# Nanobody mutations at a helical face of a LOB domain protein

The nanobody covers a largely helical surface of a LOB domain-containing protein from rosids, where exposed hydrophobic side chains lie among charged and polar ones.

Target sequence: MTGSGSSSGSGCGSPCGACKFLRRKCVQGCVFAPYFCHEQGVTHFAAIHKVFGASNVSKLLTHLPVSDRAEAAVTISYEAQARLHDPIYGCVSHIFALQQQVQF

Starting nanobody: QVQLQESGGGLVQAGGSLRLSCAASGNTSSILAMGWYRQAPGKEREFVAGILLGVTDYADSVKGRFTISRDNAKNTVYLQMNSLKPEDTAVYYCAAYVLRSRRTYWGQGTQVTVSS

Backbone model:
Amino acid sequence: MTGSGSSSGSGCGSPCGACKFLRRKCVQGCVFAPYFCHEQGVTHFAAIHKVFGASNVSKLLTHLPVSDRAEAAVTISYEAQARLHDPIYGCVSHIFALQQQVQF
Amino acid sequence: QVQLQESGGGLVQAGGSLRLSCAASGNTSSILAMGWYRQAPGKEREFVAGILLGVTDYADSVKGRFTISRDNAKNTVYLQMNSLKPEDTAVYYCAAYVLRSRRTYWGQGTQVTVSS
């Protein structure tokens, strides 16, 4: 009876990447689940956790409007990974440099 | 739409200290990162310091002398500038990256002049 339909709170049928990394139960309403269920979710969350800490990321996501949360998770994941791979590379200055030129 | 207001600039002797403040107002809910840039006459605007989720970065020329901090409740970022040198003379601009607009907003700048 392993073929039951997906009804987990994570939305990806298993613990999200954040809960896998933290080795904790992924319950319904997990703030990370919508943004870290993807194929690289564990890798992205590991970088975020090492650079920023899980509590800071949780506070950010909870504070942001829901419509902004996915982009925030992607953005901070890439900045965290960049910082881990190149400690001289400033993740904060990188964000300012990646701004879209929407003032056309 | 975010407005940034810098304060705390002025004239100071070399070796002295100043504390810059930048208050954000308007639709501040999506501010992801805040920071400081500076521009001396005839030079390009250069990164000084930035803060994102408690992580701070500094230009090499100011490391160990400048400290950035942020009060999220007040949507305010600070730059404590110690051991100031004449080459620190510039207009200092506050920057805020707003995720919703995918745009960096800038303040009007505050003059810092370091005399020897």
């Amino acid at each position: 009876m392993t073929g039951s339909g997906s009804s987990s709170g994570s939305g990806c049928g298993s613990p999200c990447g954040a809960c896998k990394f933290l080795r904790r139960k992924c319950v319904q309403g997990c703030v990370f689940a919508p943004y870290f269920c993807h194929e690289q979710g564990v890798t992205h969350f590991a970088a975020i956790h090492k650079v920023f800490g899980a509590s800071n990321v949780s506070k950010l996501l909870t504070h942001l409007p829901v419509s902004d949360r996915a982009e925030a998770a992607v953005t901070i994941s890439y900045e965290a990974q960049a910082r881990l791979h190149d400690p001289i590379y400033g993740c904060v200055s990188h964000i300012f440099a990646l701004q879209q030129q929407v003032q056309f | 739409q975010v407005q940034l207001q810098e304060s705390g600039g002025g004239l100071v002797q070399a070796g002295g200290s100043l504390r810059l403040s930048c208050a954000a107002s308007g639709n501040t809910s999506s501010i992801l990162a805040m920071g400081w840039y500076r521009q001396a006459p005839g030079k390009e605007r250069e990164f000084v310091a930035g803060i994102l989720l408690g992580v701070t970065d500094y230009a090499d020329s100011v490391k160990g002398r400048f400290t950035i901090s942020r009060d999220n409740a007040k949507n305010t970022v600070y730059l404590q500038m110690n051991s100031l040198k004449p080459e620190d003379t510039a207009v200092y601009y506050c920057a805020a990256y707003v995720l919703r607009s995918r745009r960096t907003y800038w303040g009007q700048g505050t003059q810092v002049t370091v005399s020897s």

All structures are computed, and each outcome reflects how a prediction model rates the interface, not a measurement. Numbering is sequential along each chain, with no antibody scheme. Residues belong to the nanobody unless assigned to the target. Each mutant is compared with the parent sequence, the best design up to that point.

## Met34Ala and Ala96Arg

Met34Ala in CDR1 with Ala96Arg in CDR3 is predicted to be neutral. Both positions only graze target Phe96 before and after, which may explain why such different side chains are tolerated. The parent sequence stays.

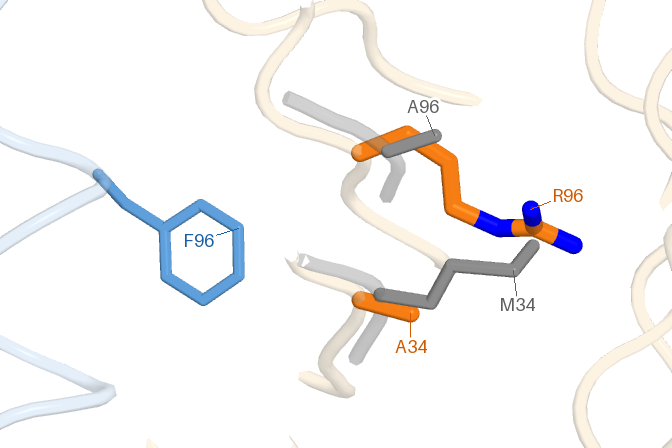
Met34Ala and Ala96Arg near target Phe96, with old side chains gray, new ones orange and target residues blue. Throughout, dashed lines are the polar contacts of just the one model drawn; the description keeps to bonds found in a majority of the models.

## Ser30Asp and Ala96Tyr

With Ser30Asp in CDR1 and Ala96Tyr, predicted binding is weaker. Ser30 hydrogen-bonds to target Asp68, whereas aspartate sets a second negative charge beside it. Tyr96 remains peripheral, so repulsion is the likelier cause.

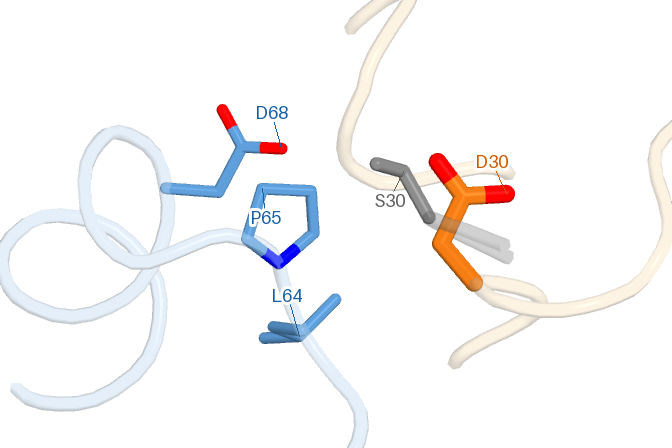
Ser30Asp beside target Leu64, Pro65 and Asp68.

## Ala95Ile and Tyr97Gln

The CDR3 mutant Ala95Ile/Tyr97Gln ranks worse. Ile95 still meets target Phe96, and Gln97 keeps the tyrosine's contacts with target Ile95 and Phe96 while adding a hydrogen bond to the target backbone. However, an aromatic ring leaves this hydrophobic patch, and Arg102 loses its salt bridge to target Glu71. Either could contribute.

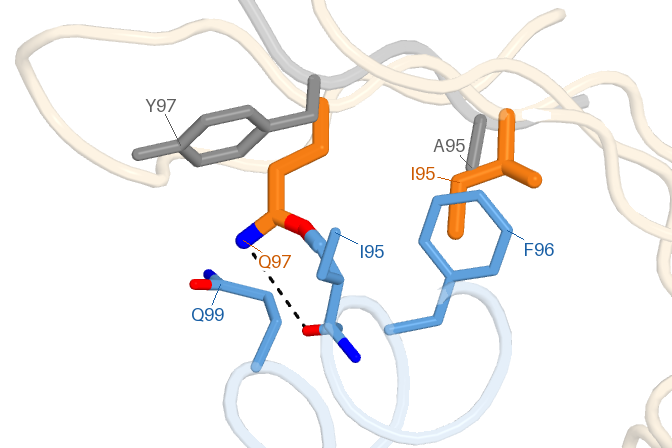
Ala95Ile and Tyr97Gln with target Ile95, Phe96 and Gln99.

## Gly54Val and Ala95Val

With Gly54Val in CDR2 and Ala95Val, the modelled interaction gets stronger. Val54 brushes target Phe52 and Asn56, where glycine has no stable contact, and Val95 offers target Phe96 more nonpolar surface than alanine. Ser29, Tyr97 and Leu99 gain contacts with target Pro65, Leu98 and Leu64, respectively, although Leu53 leaves target Ile76. The benefit cannot be assigned to one valine, and both enter the parent sequence.

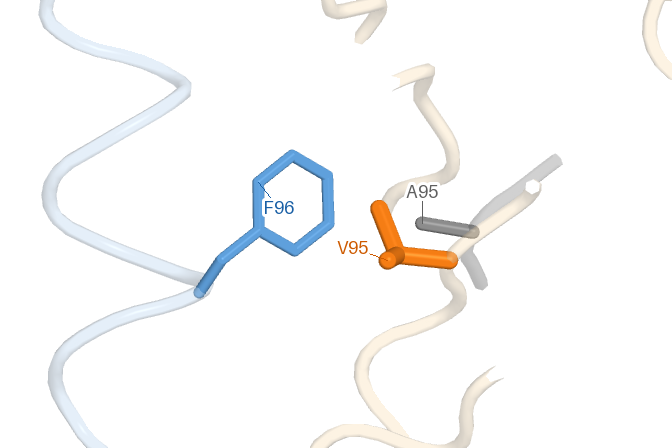
Ala95Val beside target Phe96.

## Met34Trp and Tyr97Phe

For Met34Trp with Tyr97Phe, predicted binding is greatly reduced. Trp34 stays at the margin, while Phe97 retains target Ile95 and Phe96 but loses target Leu98. The recently gained Ser29 and Leu99 contacts disappear, as does that of framework Phe47 with target Phe96. These scattered losses do not clearly explain so large a drop.

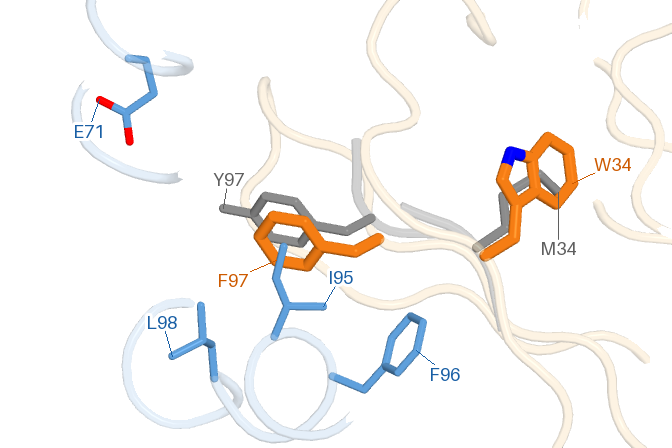
Met34Trp and Tyr97Phe with target Glu71, Ile95, Phe96 and Leu98.

## Asp57Glu and Tyr97Trp

Asp57Glu in CDR2 with Tyr97Trp is predicted to be deleterious. The longer glutamate gains hydrogen bonds to target Ser93 but forfeits the salt bridge to target Arg83, suggesting that reach matters as well as charge. Trp97 exchanges target Leu98 for Thr75, and Ser30 loses its bond to target Asp68.

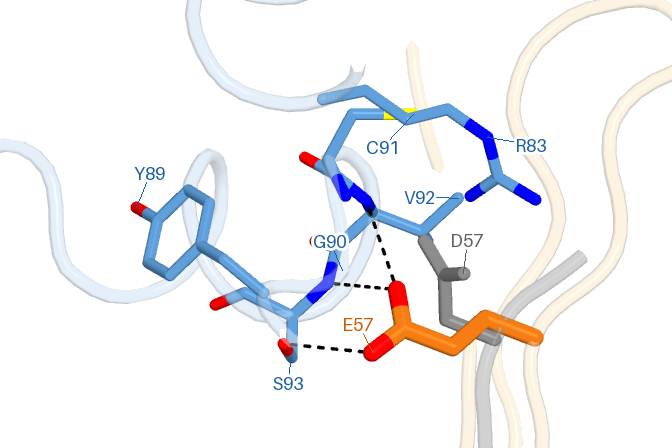
Asp57Glu near target Arg83, Cys91, Val92 and Ser93.

## Leu53Ile and Thr104His

Leu53Ile in CDR2 with Thr104His in CDR3 ranks worse. Ile53 adds target Asn56 and Ile76 to the leucine's partners, target Phe52 and Leu60. His104, however, lacks the threonine's hydrogen bond to the backbone of target Phe96, and Leu32 and Leu52 also lose contact surface. These losses may outweigh the gains.

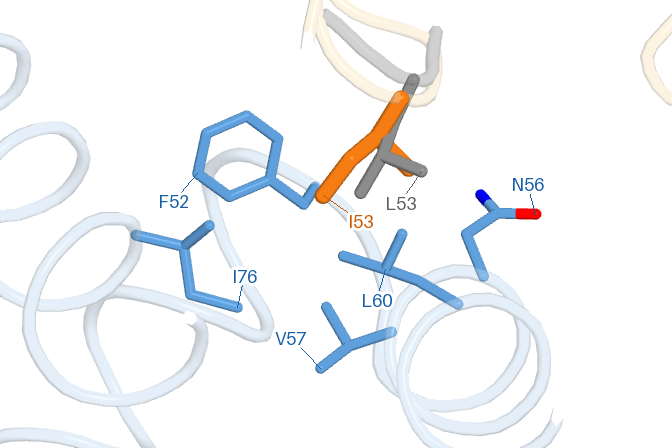
Leu53Ile among target Phe52, Asn56, Leu60 and Ile76.

## Tyr97Phe and Thr104Pro

Pairing Tyr97Phe with Thr104Pro leaves predicted binding unchanged. Proline gives up the hydrogen bond but reaches target Gln99 and Gln100, while Phe97 trades target Leu98 for Thr75 and Gln99. Framework Tyr37 and Phe47 withdraw from target Phe96. Gains and losses appear to balance, and the parent sequence is retained.

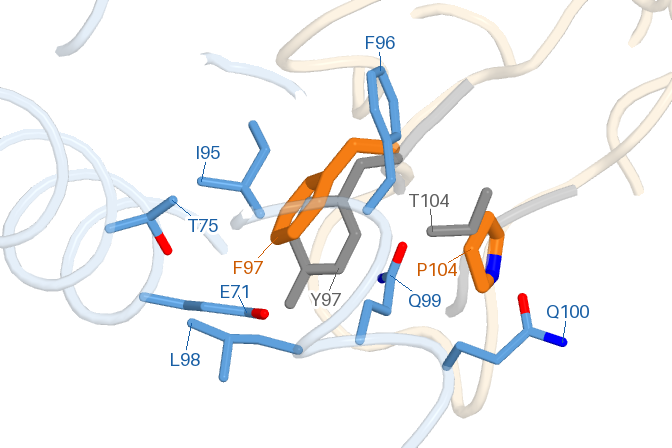
Tyr97Phe and Thr104Pro near target Thr75, Ile95, Phe96, Gln99 and Gln100.

## Met34Trp and Leu53Val

Met34Trp with Leu53Val is predicted to be neutral and is not carried forward. The shorter Val53 keeps target Phe52 and exchanges target Leu60 for Asn56, while Trp34 remains marginal. Trp34 and Phe97 are thus each tolerated with another partner, so their joint penalty seems to depend on context.

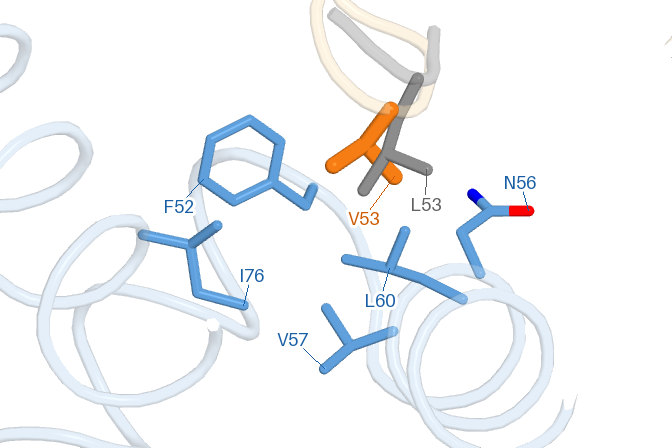
Leu53Val near target Phe52, Asn56 and Leu60.

## Met34Leu and Val55Tyr

With Met34Leu and the CDR2 mutation Val55Tyr, the modelled interaction gets much weaker. Leu34 hardly engages the target. Val55 rests against target Phe52 and Arg83, whereas tyrosine contacts target Phe52 and Val92 and hydrogen-bonds to target Arg83. Its bulk may be unwelcome, but the contacts do not account for the outcome.

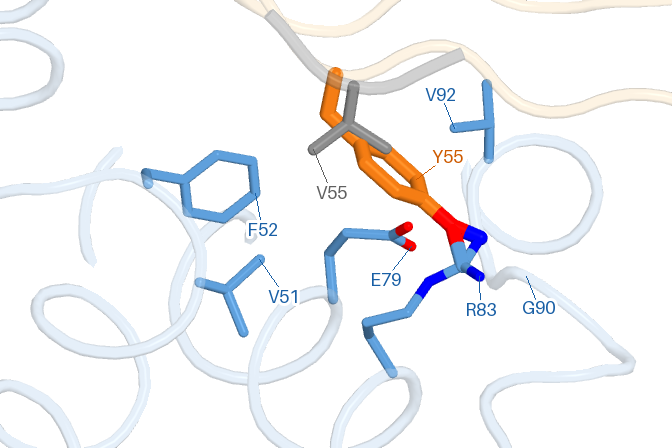
Val55Tyr near target Phe52, Arg83 and Val92.

## Ala33Leu and Leu52Val

Ala33Leu in CDR1 with Leu52Val in CDR2 ranks far worse. In the parent sequence, Ala33 fits against target Ile95 and Phe96, and Leu52 spans target Phe52, Glu79, Val92 and Ile95. The mutant cannot be placed reliably, so crowding at 33 and lost reach at 52 are only conjectures.

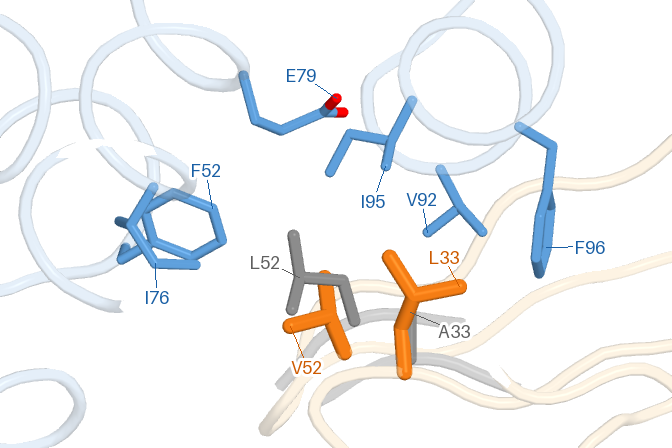
Ala33Leu and Leu52Val with target Phe52, Glu79, Val92, Ile95 and Phe96.

## Leu53Val and Thr104Pro

For Leu53Val with Thr104Pro, predicted binding is improved. Val53 again trades target Leu60 for Asn56, which Val54 now also contacts firmly. Pro104 leaves target Phe96 for Gln99 and Gln100. Leu32 gains target Ala72 and Tyr97 hydrogen-bonds to target Glu71, although Tyr37 and Phe47 release target Phe96.

Each mutation has appeared in a neutral pair, so the benefit may depend on their combination, or on keeping the Tyr97 hydroxyl. Both join the parent sequence.

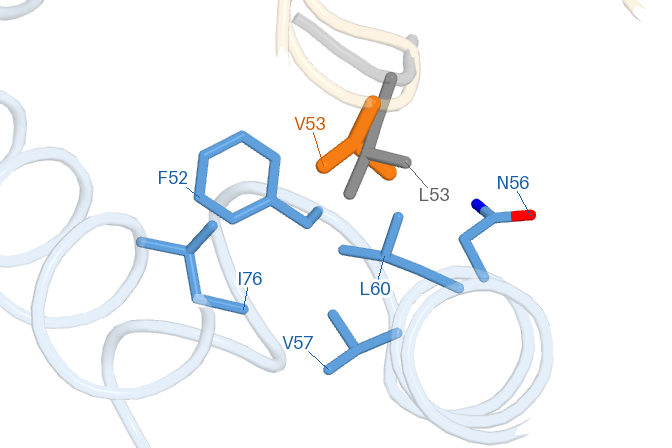
Leu53Val with target Phe52, Asn56, Leu60 and Ile76.

## Leu32Ile and Gly50Leu

Leu32Ile in CDR1 with Gly50Leu in CDR2 is predicted to be strongly deleterious. Leu32 normally nestles among target Leu60, Ala72 and Thr75, and Gly50 just reaches target Val92. The mutant has no dependable binding mode. Altered branching or added bulk could each disturb the fit.

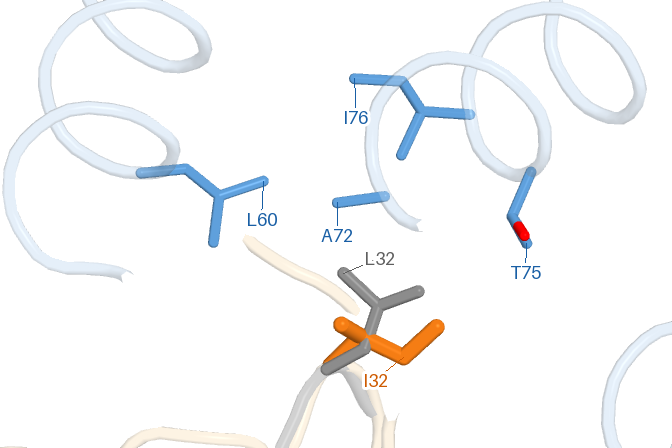
Leu32Ile laid onto the earlier design's pose, near target Leu60, Ala72, Thr75 and Ile76.

## Ala33Pro and Val98Leu

With Ala33Pro and the CDR3 mutation Val98Leu, predicted binding is much weaker. The parent sequence has Ala33 against target Phe96 and the Val98 backbone bonded to target Gln99, but the mutant's placement is uncertain. Both mutants that replace Ala33 behave this way, hinting that alanine suits the site, though neither isolates it.

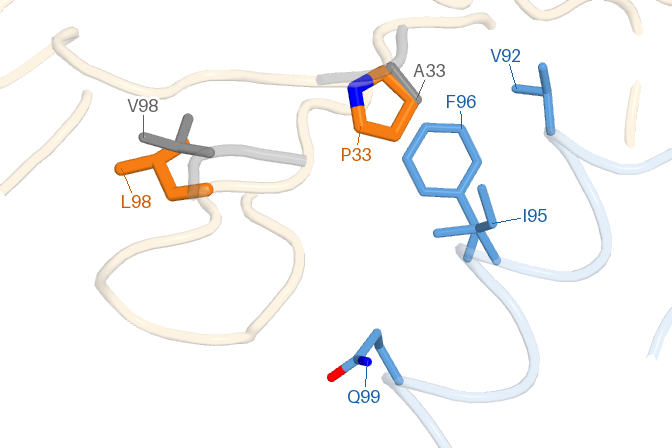
Ala33Pro and Val98Leu near target Ile95, Phe96 and Gln99.

## Gly35Tyr and Tyr97Trp

Gly35Tyr in CDR1 with Tyr97Trp ranks far worse. The nanobody adopts another orientation, with Tyr35 against target Glu79 and Arg83 and Trp97 against target Tyr78, Glu79 and Ala82. The Tyr97 hydrogen bonds to target Glu71 and Thr75 are gone. Gly35 lies close to target Phe96, perhaps leaving no room for a ring.

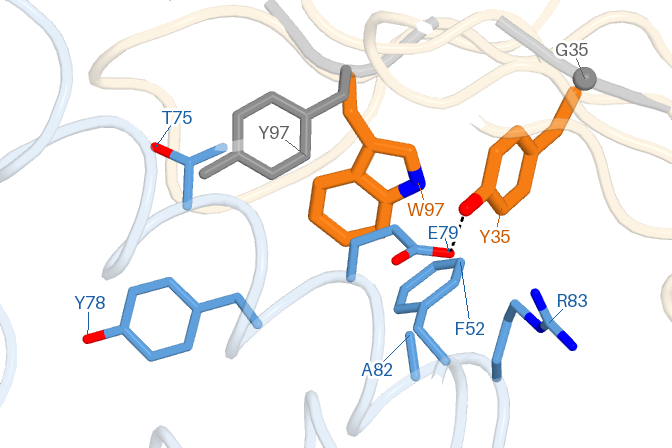
Gly35Tyr and Tyr97Trp near target Tyr78, Glu79, Ala82 and Arg83, with the old binder laid onto the new pose.

## Ile51Ala and Val53Tyr

For the CDR2 mutant Ile51Ala/Val53Tyr, predicted binding is reduced. Position 51 stays at the fringe, near target Val92. Tyr53 reaches target Leu60 but, unlike leucine, isoleucine or valine, misses target Phe52, suggesting that an aliphatic side chain fits better. Phe47 and Asp57 also lose target Cys91.

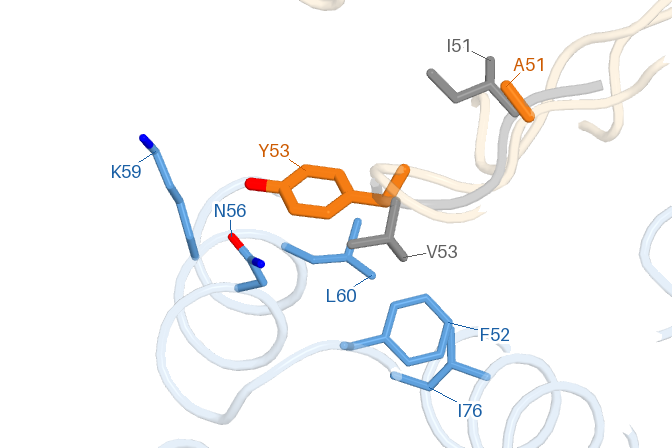
Ile51Ala and Val53Tyr with target Phe52, Asn56 and Leu60.

## Gly35Ile and Arg103Asn

With Gly35Ile and the CDR3 mutation Arg103Asn, the modelled interaction gets far weaker. The nanobody again reorients, bringing Ile35 to target Glu79. Arg103 only skims target Gln99, and asparagine finds no lasting partner. Bulk at position 35, common to both reoriented mutants, is the likelier cause.

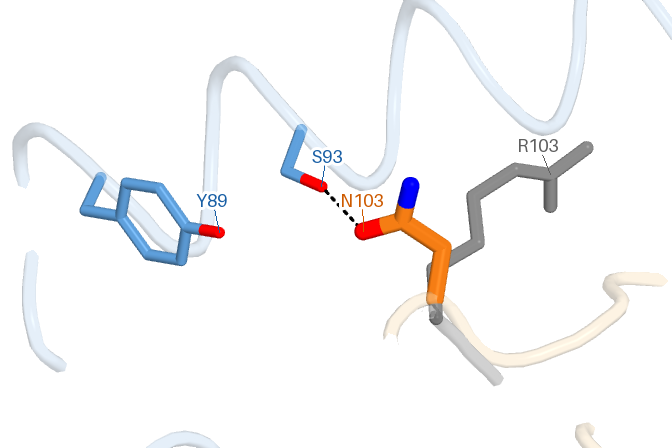
Arg103Asn with target Tyr89 and Ser93, the old binder laid onto the new pose.

## Val54Pro and Val95Ala

Val54Pro with the reversion Val95Ala ranks worse. Pro54 adds target Phe52 to the existing contact with target Asn56, and Ala95 still meets target Phe96. Leu32, Phe47 and Leu52 lose target Ala72, Cys91 and Glu79, respectively. A constrained CDR2 or the smaller side chain at 95 may loosen the fit.

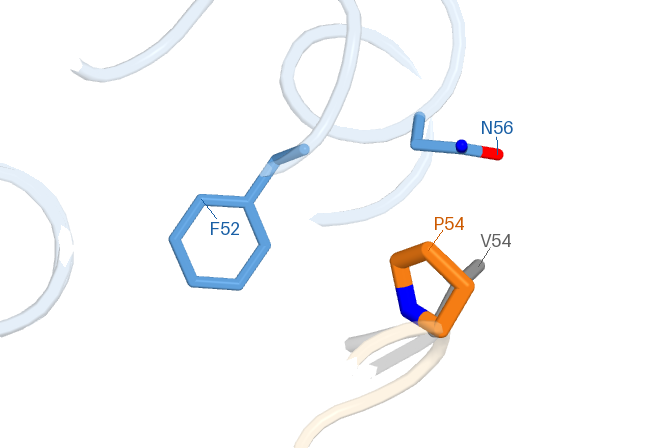
Val54Pro beside target Phe52 and Asn56.

## The resulting design

The best design carries Leu53Val, Gly54Val, Ala95Val and Thr104Pro. Its predicted binding is much stronger than that of the starting nanobody, and its modelled interface is moderately confident.

Final sequence: QVQLQESGGGLVQAGGSLRLSCAASGNTSSILAMGWYRQAPGKEREFVAGILVVVTDYADSVKGRFTISRDNAKNTVYLQMNSLKPEDTAVYYCVAYVLRSRRPYWGQGTQVTVSS

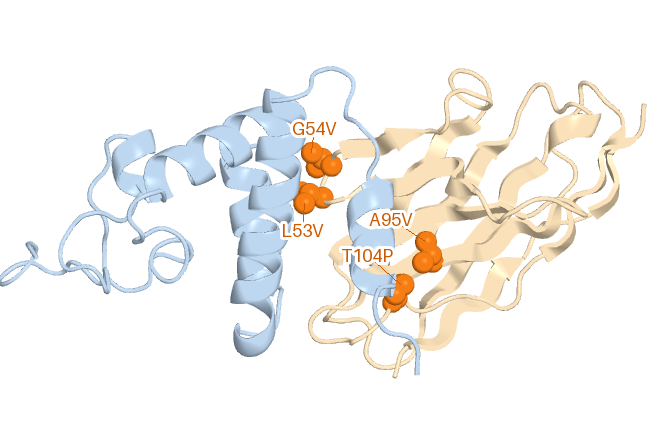
The final complex, with the target pale blue, the binder pale orange and side chains that differ from the start as orange spheres.

## What the predictions favor

The predictions favor closely fitted nonpolar side chains over the target's hydrophobic patches. Ala33, Val95 and Tyr97 cover target Phe96, while Leu52 spans target Phe52, Val92 and Ile95. Compact valines at 53 to 55 line target Phe52 and Asn56. Leu32 and Leu99 flank target Ala72, and Pro104 meets target Gln99 and Gln100.

The favored polar partners are Ser30 for target Asp68, the short acidic Asp57 for target Arg83, and Tyr97, whose hydroxyl can bond to target Glu71 and Thr75.

The predictions discourage negative charge near target Asp68, bulk at Gly35 or Gly50, replacement of Ala33, and tyrosine at 53 or 55. Because every mutant carries two mutations, these preferences remain inferences, and an added contact alone is a poor guide to predicted binding.